Editing a minibinder against a Dialister YhcH/YjgK/YiaL family protein

The target is a YhcH/YjgK/YiaL family protein from Dialister.

Target sequence: MITGDIHHLEAYEKQLPPFISQCLRAVRDFDFASVPDGKYELLGCTMSVESPVTEPEEDRKLEGHKKFIDIQYEIRGEEEWIGVETIFDSPRVVESHEDRDLYFFASHKEKESKVYFTEGRFAVFFPEDLHRPLCQGKQGKEILRKAVMKVPVDKVR

Starting minibinder: GRLTIEEMKKKAREMYKLFKAGELSLEEMRKVLIEALRVLPSDNKGLDALVRAYVKYDNDGEESKEDFLKAYRAFLKANQ

Predicted structure:
């Protein structure tokens, strides 16, 4: 997992697969303010733009993907956090939705890293980076705006 | 401190009137809805639909305004 600031991509690009760097530049340059929520295409990949409400962490599930890399970008938000756990800690699979490339896991809370998102933050979640998104911060629920770009693993690895 | 549930319901009714009068911006309305999400129960009737209508209005502009006002009136009716 790599997280950083979309406005300083040059600081990260040499550490990223070239196609992921290209996707991040396309996200940086996308005019979110001029378009509604919905699905868009960037570089042959689907990018979803949504305005979800954050929830208490106990209501959020740890999830992962096998065929796609997630690029998540915080368009508007103050204190969302995402729990991150490596698949190599062998968390138990509790639900499988193979047709959606979506798997849910029993979280090891003590092994979880908290990644805080504010406006302008991005994260790249590889298949090994299980993530529990939309967790509310200290002040409670908030209305976010987020982009999630699904990048096929076979375009990168 | 945080408002009580009844104080939040009263505030939501007052903010609806200000918004219709052109005296509350859409950004100020977003803050009111965030406060409602924090104060009202998670199963409050009409709040989720109101928040979704707000998001659509914020994204689509004036063509979605009347749908937002309709959702707000439904929320207020459910929270008398």
């Amino acid at each position: 997992m790599i997280t950083g600031d979309i406005h300083h991509l040059e600081a990260y690009e040499k550490q990223l697969p070239p196609f992921i760097s290209q996707c991040l530049r396309a996200v940086r340059d996308f005019d979110f303010a001029s378009v509604p929520d919905g699905k868009y295409e960037l570089l042959g990949c689907t990018m979803s733009v949504e305005s979800p409400v954050t929830e208490p962490e106990e209501d959020r599930k740890l999830e992962g993907h096998k065929k796609f890399i997630d690029i998540q970008y915080e368009i508007r938000g103050e204190e969302e956090w995402i729990g991150v756990e490596t698949i190599f800690d062998s968390p138990r699979v509790v639900e499988s939705h193979e047709d959606r490339d979506l798997y849910f896991f029993a979280s090891h809370k003590e092994k979880e890293s908290k990644v805080y998102f504010t406006e302008g933050r991005f994260a790249v979640f590889f298949p090994e980076d299980l993530h529990r998104p939309l967790c509310q911060g200290k002040q409670g629920k908030e209305i976010l705006r987020k982009a999630v770009m699904k990048v096929p693993v076979d375009k990168v690895r | 401190g945080r408002l009580t549930i009844e104080e939040m319901k009263k505030k939501a009714r007052e903010m609806y009137k200000l918004f219709k009068a052109g005296e509350l911006s859409l950004e100020e309305m977003r803050k009111v809805l965030i406060e409602a999400l924090r104060v009202l129960p998670s199963d409050n009737k009409g709040l989720d639909a109101l928040v979704r209508a707000y998001v659509k209005y914020d994204n689509d502009g004036e063509e979605s305004k009347e749908d937002f006002l309709k959702a707000y009136r439904a929320f207020l009716k459910a929270n008398q």

All structures and outcomes here are computed predictions, not measurements.

The first mutant is p.Val55Arg, in helix 3 of the binder, where the valine rests against target Ser51. Modelled with the target, it is seemingly a weaker binder than its parent, the starting design. Arg55 hydrogen-bonds to the Ser51 backbone, but nearby contacts shift and binder Leu37 loses target Val53, suggesting that the long side chain disturbs the packing.

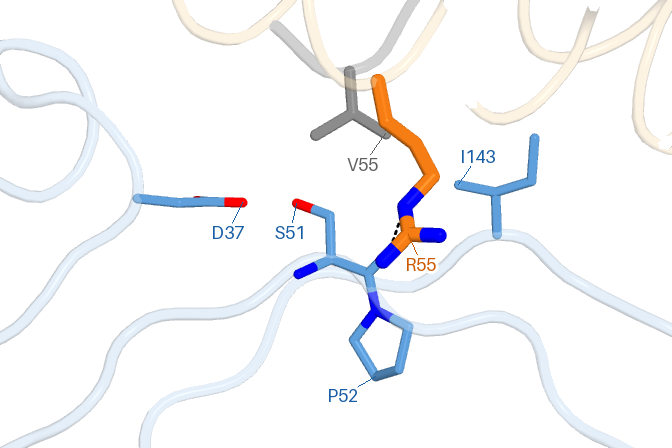
The p.Val55Arg edit, with the old side chain gray, the new one orange, and target Asp37, Ser51, Pro52 and Ile143 blue. Only one of the repeated predictions is pictured each time, with dashes for its possible hydrogen bonds; the description keeps to bonds found in a majority of the models.

In helix 2, p.Arg38Glu replaces an arginine that lies along the target's Gln139–Lys141 loop and hydrogen-bonds to the backbone of Gln139 and Lys141. The edit probably impairs predicted binding severely. No reliable pose emerges, perhaps because glutamate is shorter and cannot donate hydrogen bonds as arginine does.

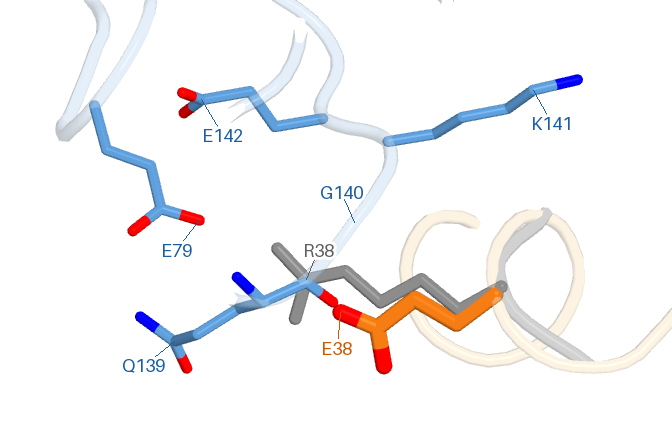
The p.Arg38Glu mutant laid onto the parent's pose, by target Glu79 and Gln139–Glu142.

The edit p.Arg38Tyr puts an aromatic ring in place of that same loop-binding arginine. With it, the binder is predicted to grip the target worse. It docks differently, with Tyr38 among target residues including His65, Ile87, Tyr103, Phe105 and Pro127, so the ring apparently cannot keep arginine's hold on the loop.

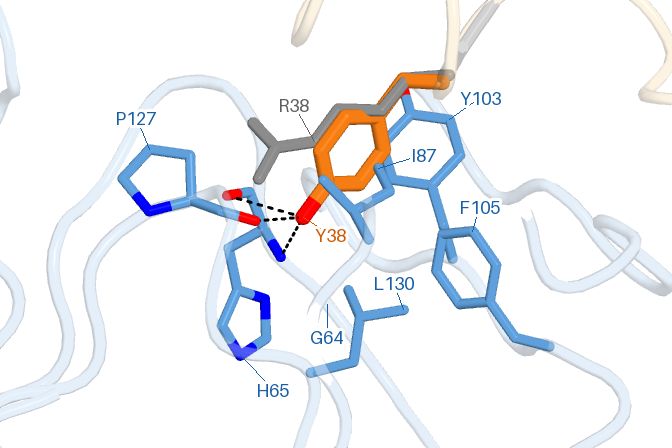
The p.Arg38Tyr site with the parent laid onto the new pose, by target His65, Tyr103, Phe105 and Pro127.

Next door, p.Leu37Pro removes a leucine nestled against target Val53, Lys141 and Ile143. In its presence, modelled binding appears greatly diminished. The binder finds no convincing placement; proline likely both gives up the nonpolar packing and distorts helix 2.

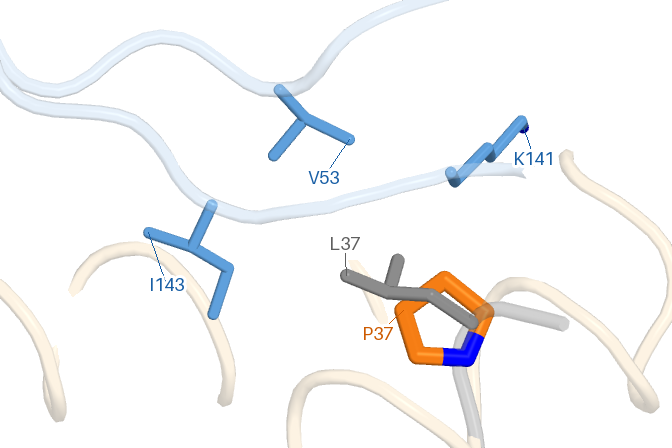
The p.Leu37Pro mutant laid onto the parent's pose, by target Val53, Lys141 and Ile143.

A turn earlier, p.Ile34Tyr changes a residue lying against target Glu142 and Ile143. On this prediction, it would make binding much weaker. The pose changes, with Tyr34 touching target Val53 and hydrogen-bonding to its backbone. The ring may be too bulky for the original site.

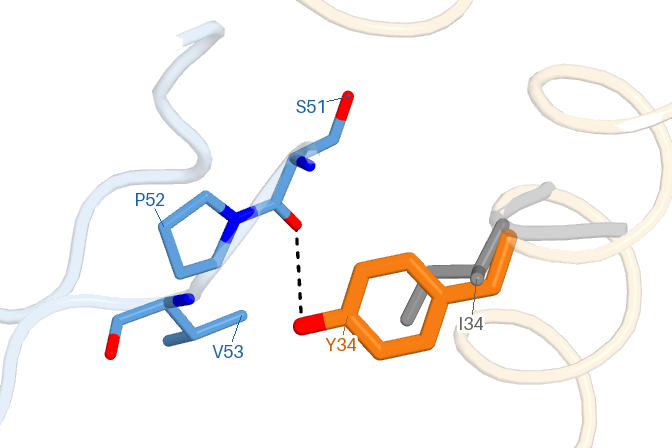
The p.Ile34Tyr site with the parent laid onto the new pose, by target Ser51, Pro52 and Val53.

The next mutant pairs p.Leu37Ile, at the contact with target Val53, Lys141 and Ile143, with p.Val55Asn, opposite target Ser51. Carrying both, the binder is expected to be far weaker than the parent. Ile37 reaches only Lys141, while Asn55 stays on Ser51 and hydrogen-bonds to its backbone. Lost nonpolar packing is a plausible cause, though either edit could be responsible.

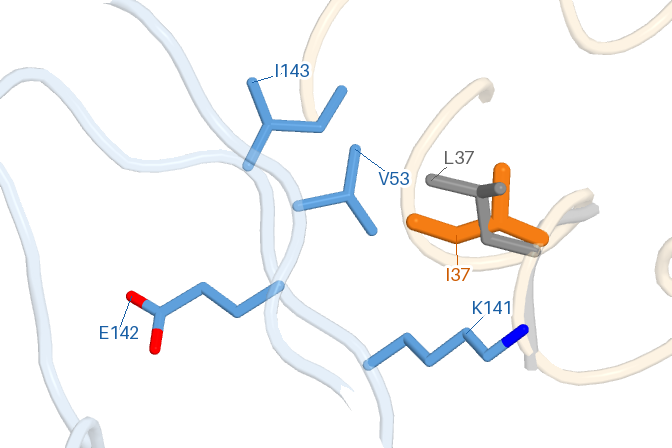
The p.Leu37Ile edit beside target Val53 and Lys141–Ile143.

Another pair, p.Ile34Gln and p.Val55Tyr, alters the residues that meet target Glu142 and Ile143, and target Ser51, respectively. The modelled mutant is seemingly a much weaker binder. It has no dependable pose, so there are no contacts from which to apportion the loss.

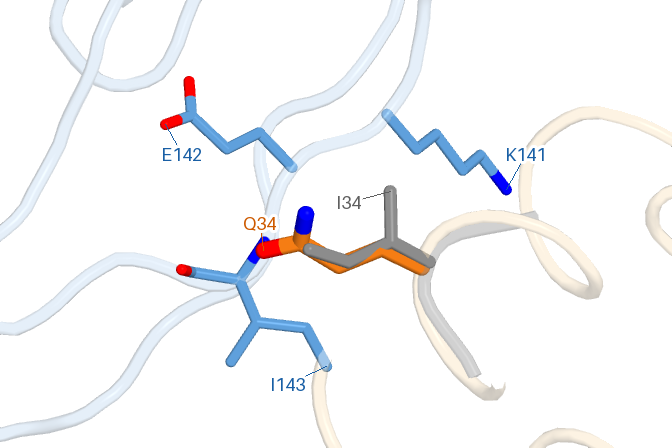
The p.Ile34Gln edit beside target Lys141, Glu142 and Ile143.

On its own, p.Val55Trp swaps the valine against target Ser51 for an indole ring. The prediction is that this badly impairs binding. The complex cannot be placed with any certainty, which suggests little room for bulk at this point on helix 3.

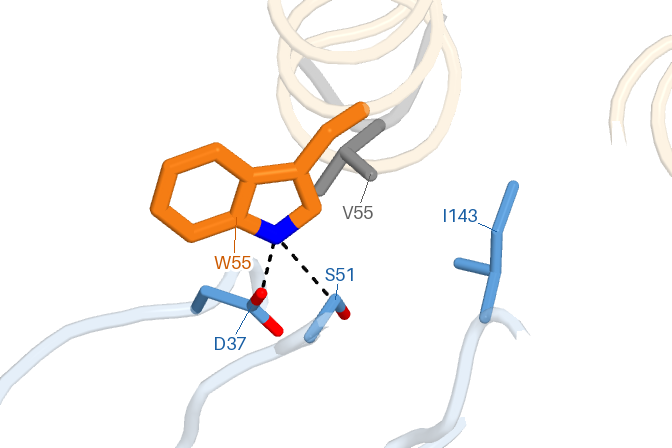
The p.Val55Trp edit beside target Asp37, Ser51 and Ile143.

Back in helix 2, p.Glu27Asp shortens a residue that grazes target Arg76, and p.Arg38Lys replaces the arginine on the target's Gln139–Lys141 loop. With these, the binder is computed to grip far worse. Both charges are preserved, yet no clear pose remains. If position 38 is responsible, it needs the guanidinium group and not merely a positive charge.

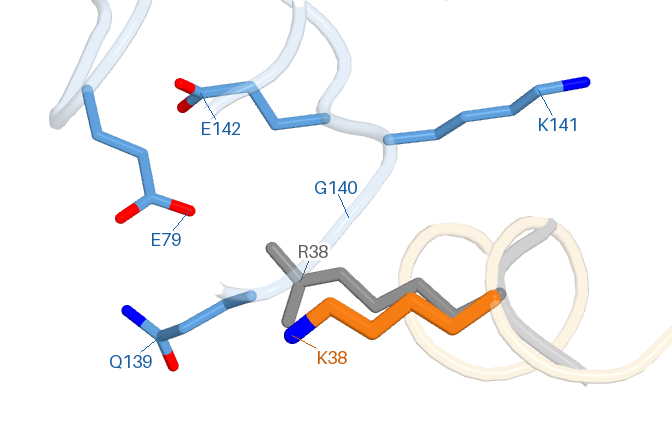
The p.Arg38Lys edit laid onto the parent's pose, by target Glu79 and Gln139–Glu142.

The edit p.Leu33Glu changes a helix 2 leucine that only brushes target Ile143. In its presence, predicted binding appears sharply diminished. The docking becomes uncertain, which so slight a contact hardly explains; the leucine may support the binder's own fold.

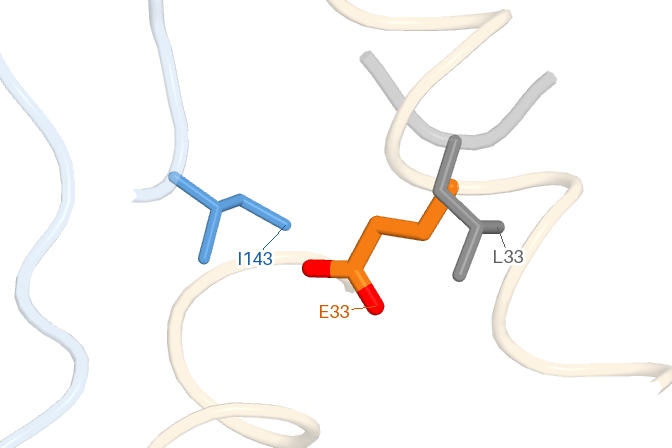
The p.Leu33Glu edit beside target Ile143.

In the loop after helix 2, p.Ser42Trp replaces a serine in glancing contact with target Lys141. On this prediction, binding would be much weaker. No trustworthy pose results, possibly because tryptophan crowds the interface edge or reshapes the loop.

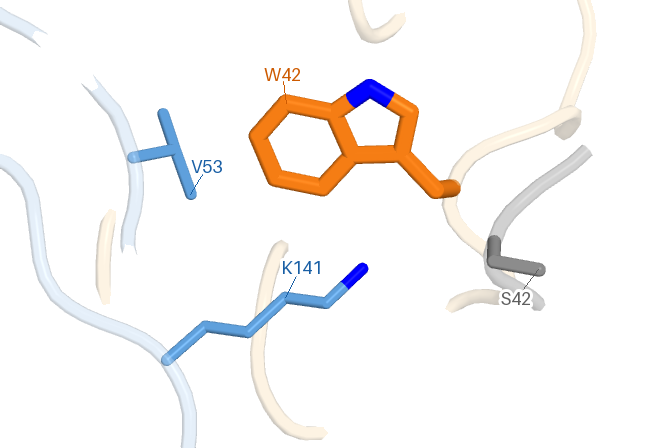
The p.Ser42Trp mutant laid onto the parent's pose, by target Val53 and Lys141.

With p.Leu33Ala, the leucine skimming target Ile143 is trimmed to a methyl group. Carrying it, the modelled binder is probably far weaker than the parent. It too lacks a settled pose. Since alanine adds no charge, losing leucine's hydrophobic bulk is the likelier explanation for both mutants here.

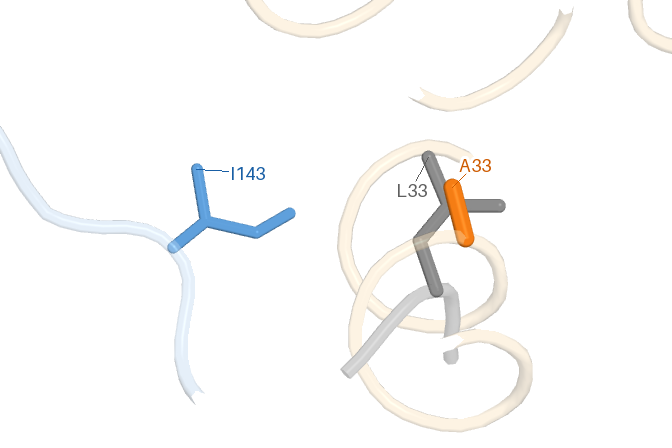
The p.Leu33Ala mutant laid onto the parent's pose, by target Ile143.

Next, p.Arg2Glu changes an N-terminal residue just reaching target Gln139, while p.Arg38Leu changes the arginine bonded to that same loop. In the model, this mutant is seemingly a far weaker binder. Its placement is unresolved. Leucine's side chain cannot hydrogen-bond, which fits the other results at position 38, but the edits are not separated.

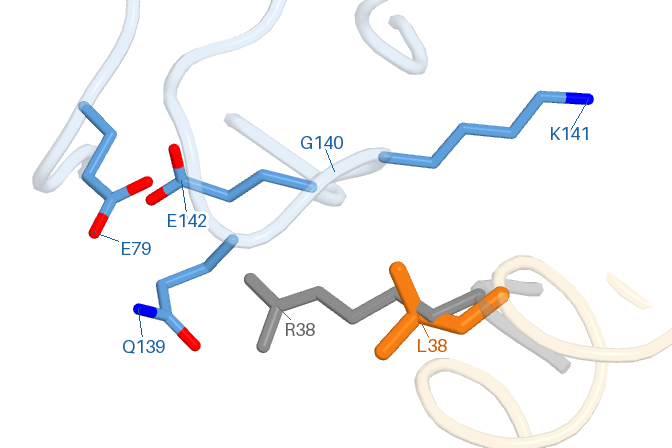
The p.Arg38Leu edit beside target Glu79 and Gln139–Glu142.

Still on the starting design, p.Lys45Glu reverses the charge of a loop residue with no persistent target contact. It probably improves predicted binding, and this mutant becomes the parent. Glu45 makes no lasting contact either, although binder Tyr54 now leans on target Ile143. The contacts do not clearly explain the gain, which may be electrostatic or conformational.

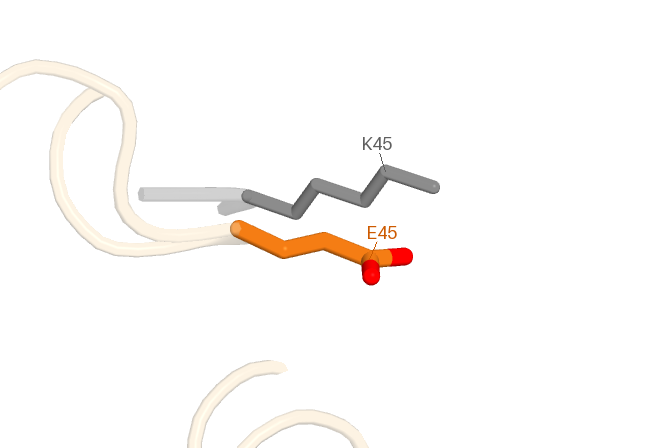
The p.Lys45Glu edit, with no target residue near enough to draw.

In this parent, binder Arg2 hydrogen-bonds to the backbone of target Gln139. The next mutant combines p.Arg2Lys with p.Glu66Leu, at a helix 4 position without regular target contact. With these edits, the binder is expected to grip worse. Neither new residue engages the target, so the lost hydrogen bond may be the cost, though an effect of Leu66 cannot be excluded.

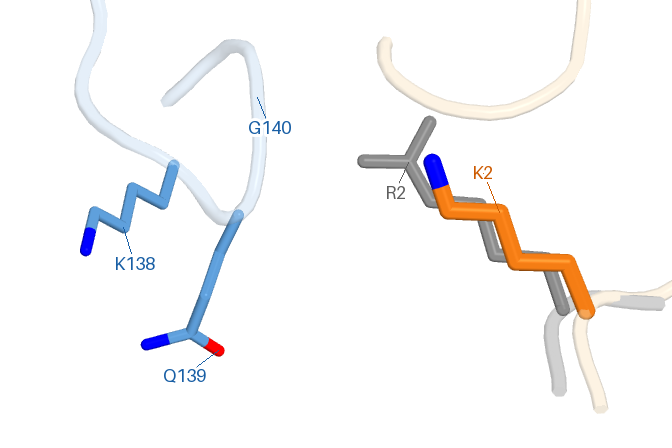
The p.Arg2Lys edit beside target Lys138, Gln139 and Gly140.

Then p.Asp58Leu replaces the helix 3 aspartate salt-bridged to target Arg76, and p.Asp60Glu lengthens a loop residue that lightly touches target Pro36. In their presence, computed binding appears diminished. Neither replacement keeps a stable target contact. The missing salt bridge is the natural suspect, but it is not tested alone.

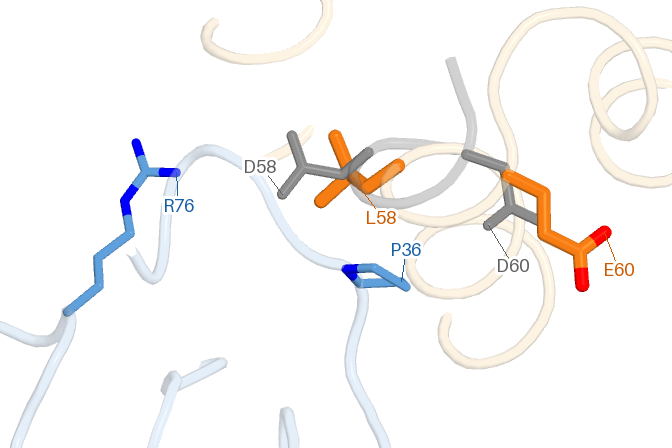
The p.Asp58Leu and p.Asp60Glu edits beside target Pro36 and Arg76.

The edit p.Asp60Pro changes only that loop aspartate at the fringe of target Pro36. On this prediction, it would make binding stronger, and it joins p.Lys45Glu in the parent. Pro60 sits against target Ser34 and Val35, where a helix runs into a loop. Its ring plausibly offers a compact nonpolar surface while stiffening the binder's loop.

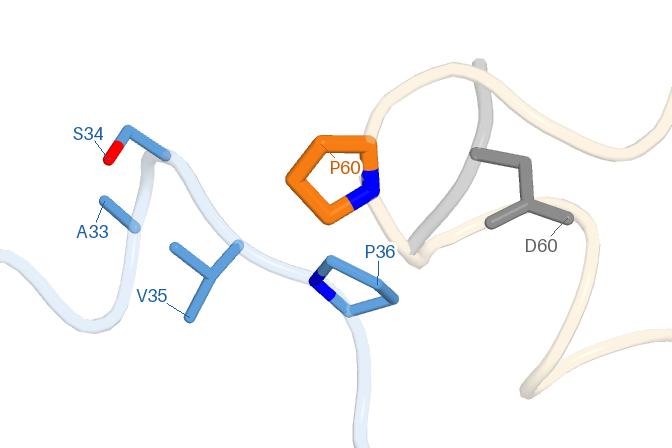
The p.Asp60Pro site with the previous parent laid onto the new pose, by target Ala33–Pro36.

Next come p.Met15Gln, at a helix 1 position with no consistent target contact, and p.Ile34Glu, at the contact with target Glu142 and Ile143. Carrying both, the binder is predicted to be stronger than the parent, and both are kept. Glu34 retains the packing despite the like charge of Glu142 and hydrogen-bonds to the Ile143 backbone, while binder Arg30 loses its bond to that backbone. Binder Lys31 gains a salt bridge to target Glu78, and binder Asn59 a hydrogen bond to the backbone of target Asp37. Glutamate's slim stem may fit where tyrosine's ring did not, though neither edit can be credited alone.

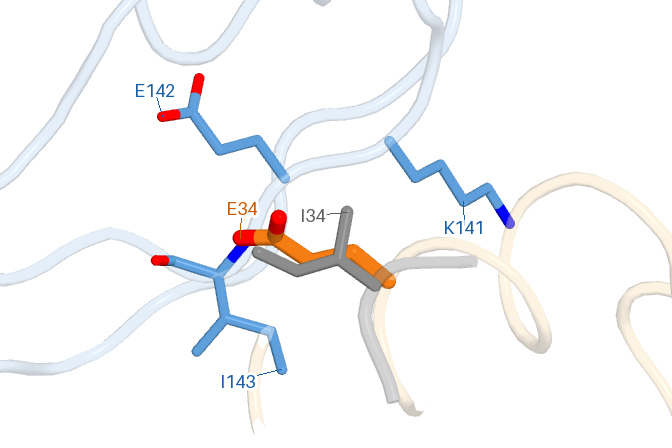
The p.Ile34Glu edit beside target Lys141, Glu142 and Ile143.

On this background, p.Val55Trp, opposite target Ser51, is paired with p.Glu62Tyr, at a loop position that does not steadily meet the target. Modelled in complex, the mutant is seemingly a much weaker binder, and the parent stays. No credible pose forms, as with p.Val55Trp alone, so the tryptophan is probably enough to explain it.

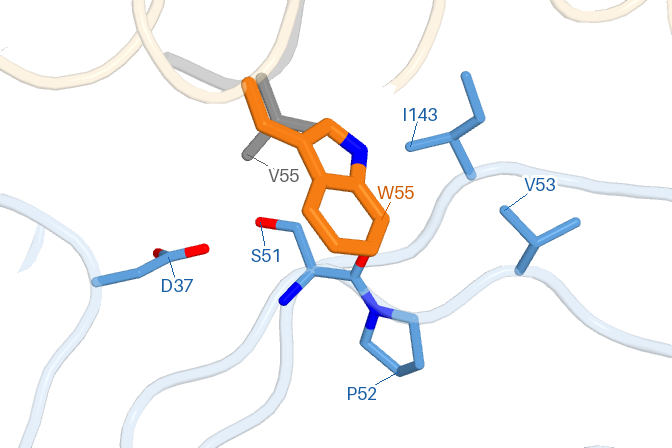
The p.Val55Trp edit beside target Asp37, Ser51–Val53 and Ile143.

The best design overall carries p.Met15Gln, p.Ile34Glu, p.Lys45Glu and p.Asp60Pro. It is predicted to bind far better than the starting design, and its interface is modelled with confidence.

Final minibinder: GRLTIEEMKKKAREQYKLFKAGELSLEEMRKVLEEALRVLPSDNEGLDALVRAYVKYDNPGEESKEDFLKAYRAFLKANQ

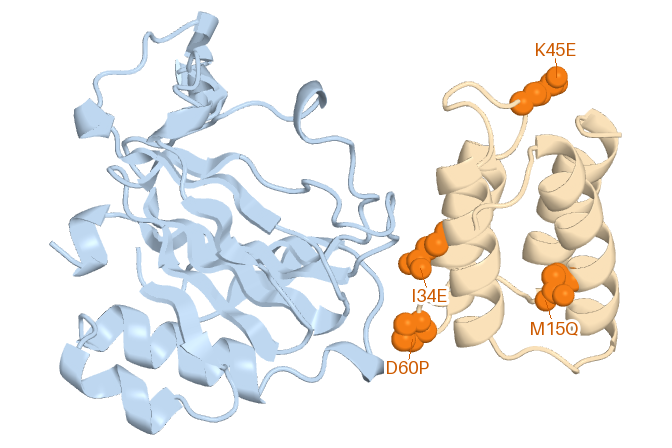
The final complex, with the target pale blue, the binder pale orange and the side chains that differ from the start as orange spheres.

The predictions favor a binder whose helices 2 and 3 cover the target's Gln139–Ile143 loop and nearby Ser51 and Val53. They call for arginine at binder position 38 to hydrogen-bond to the loop backbone, leucine at 37 to span target Val53, Lys141 and Ile143, and a compact valine at 55 against target Ser51. Binder Arg30 and Val51 also cover target Ile143, but are untested. Binder position 34 seems to suit a nonaromatic side chain that packs along the loop, with glutamate adding a backbone hydrogen bond.

Around this centre, the favored design has binder Asp58 paired with target Arg76, binder Lys31 with target Glu78, and binder Asn59 and Pro60 along target Ser34–Asp37. Leucine at binder position 33 and glutamate at 45 are preferred despite little or no direct contact. The changes to avoid, on these predictions, are aromatic bulk at binder positions 34, 42 and 55, proline at 37, and the loss of binder Leu33 or Arg38.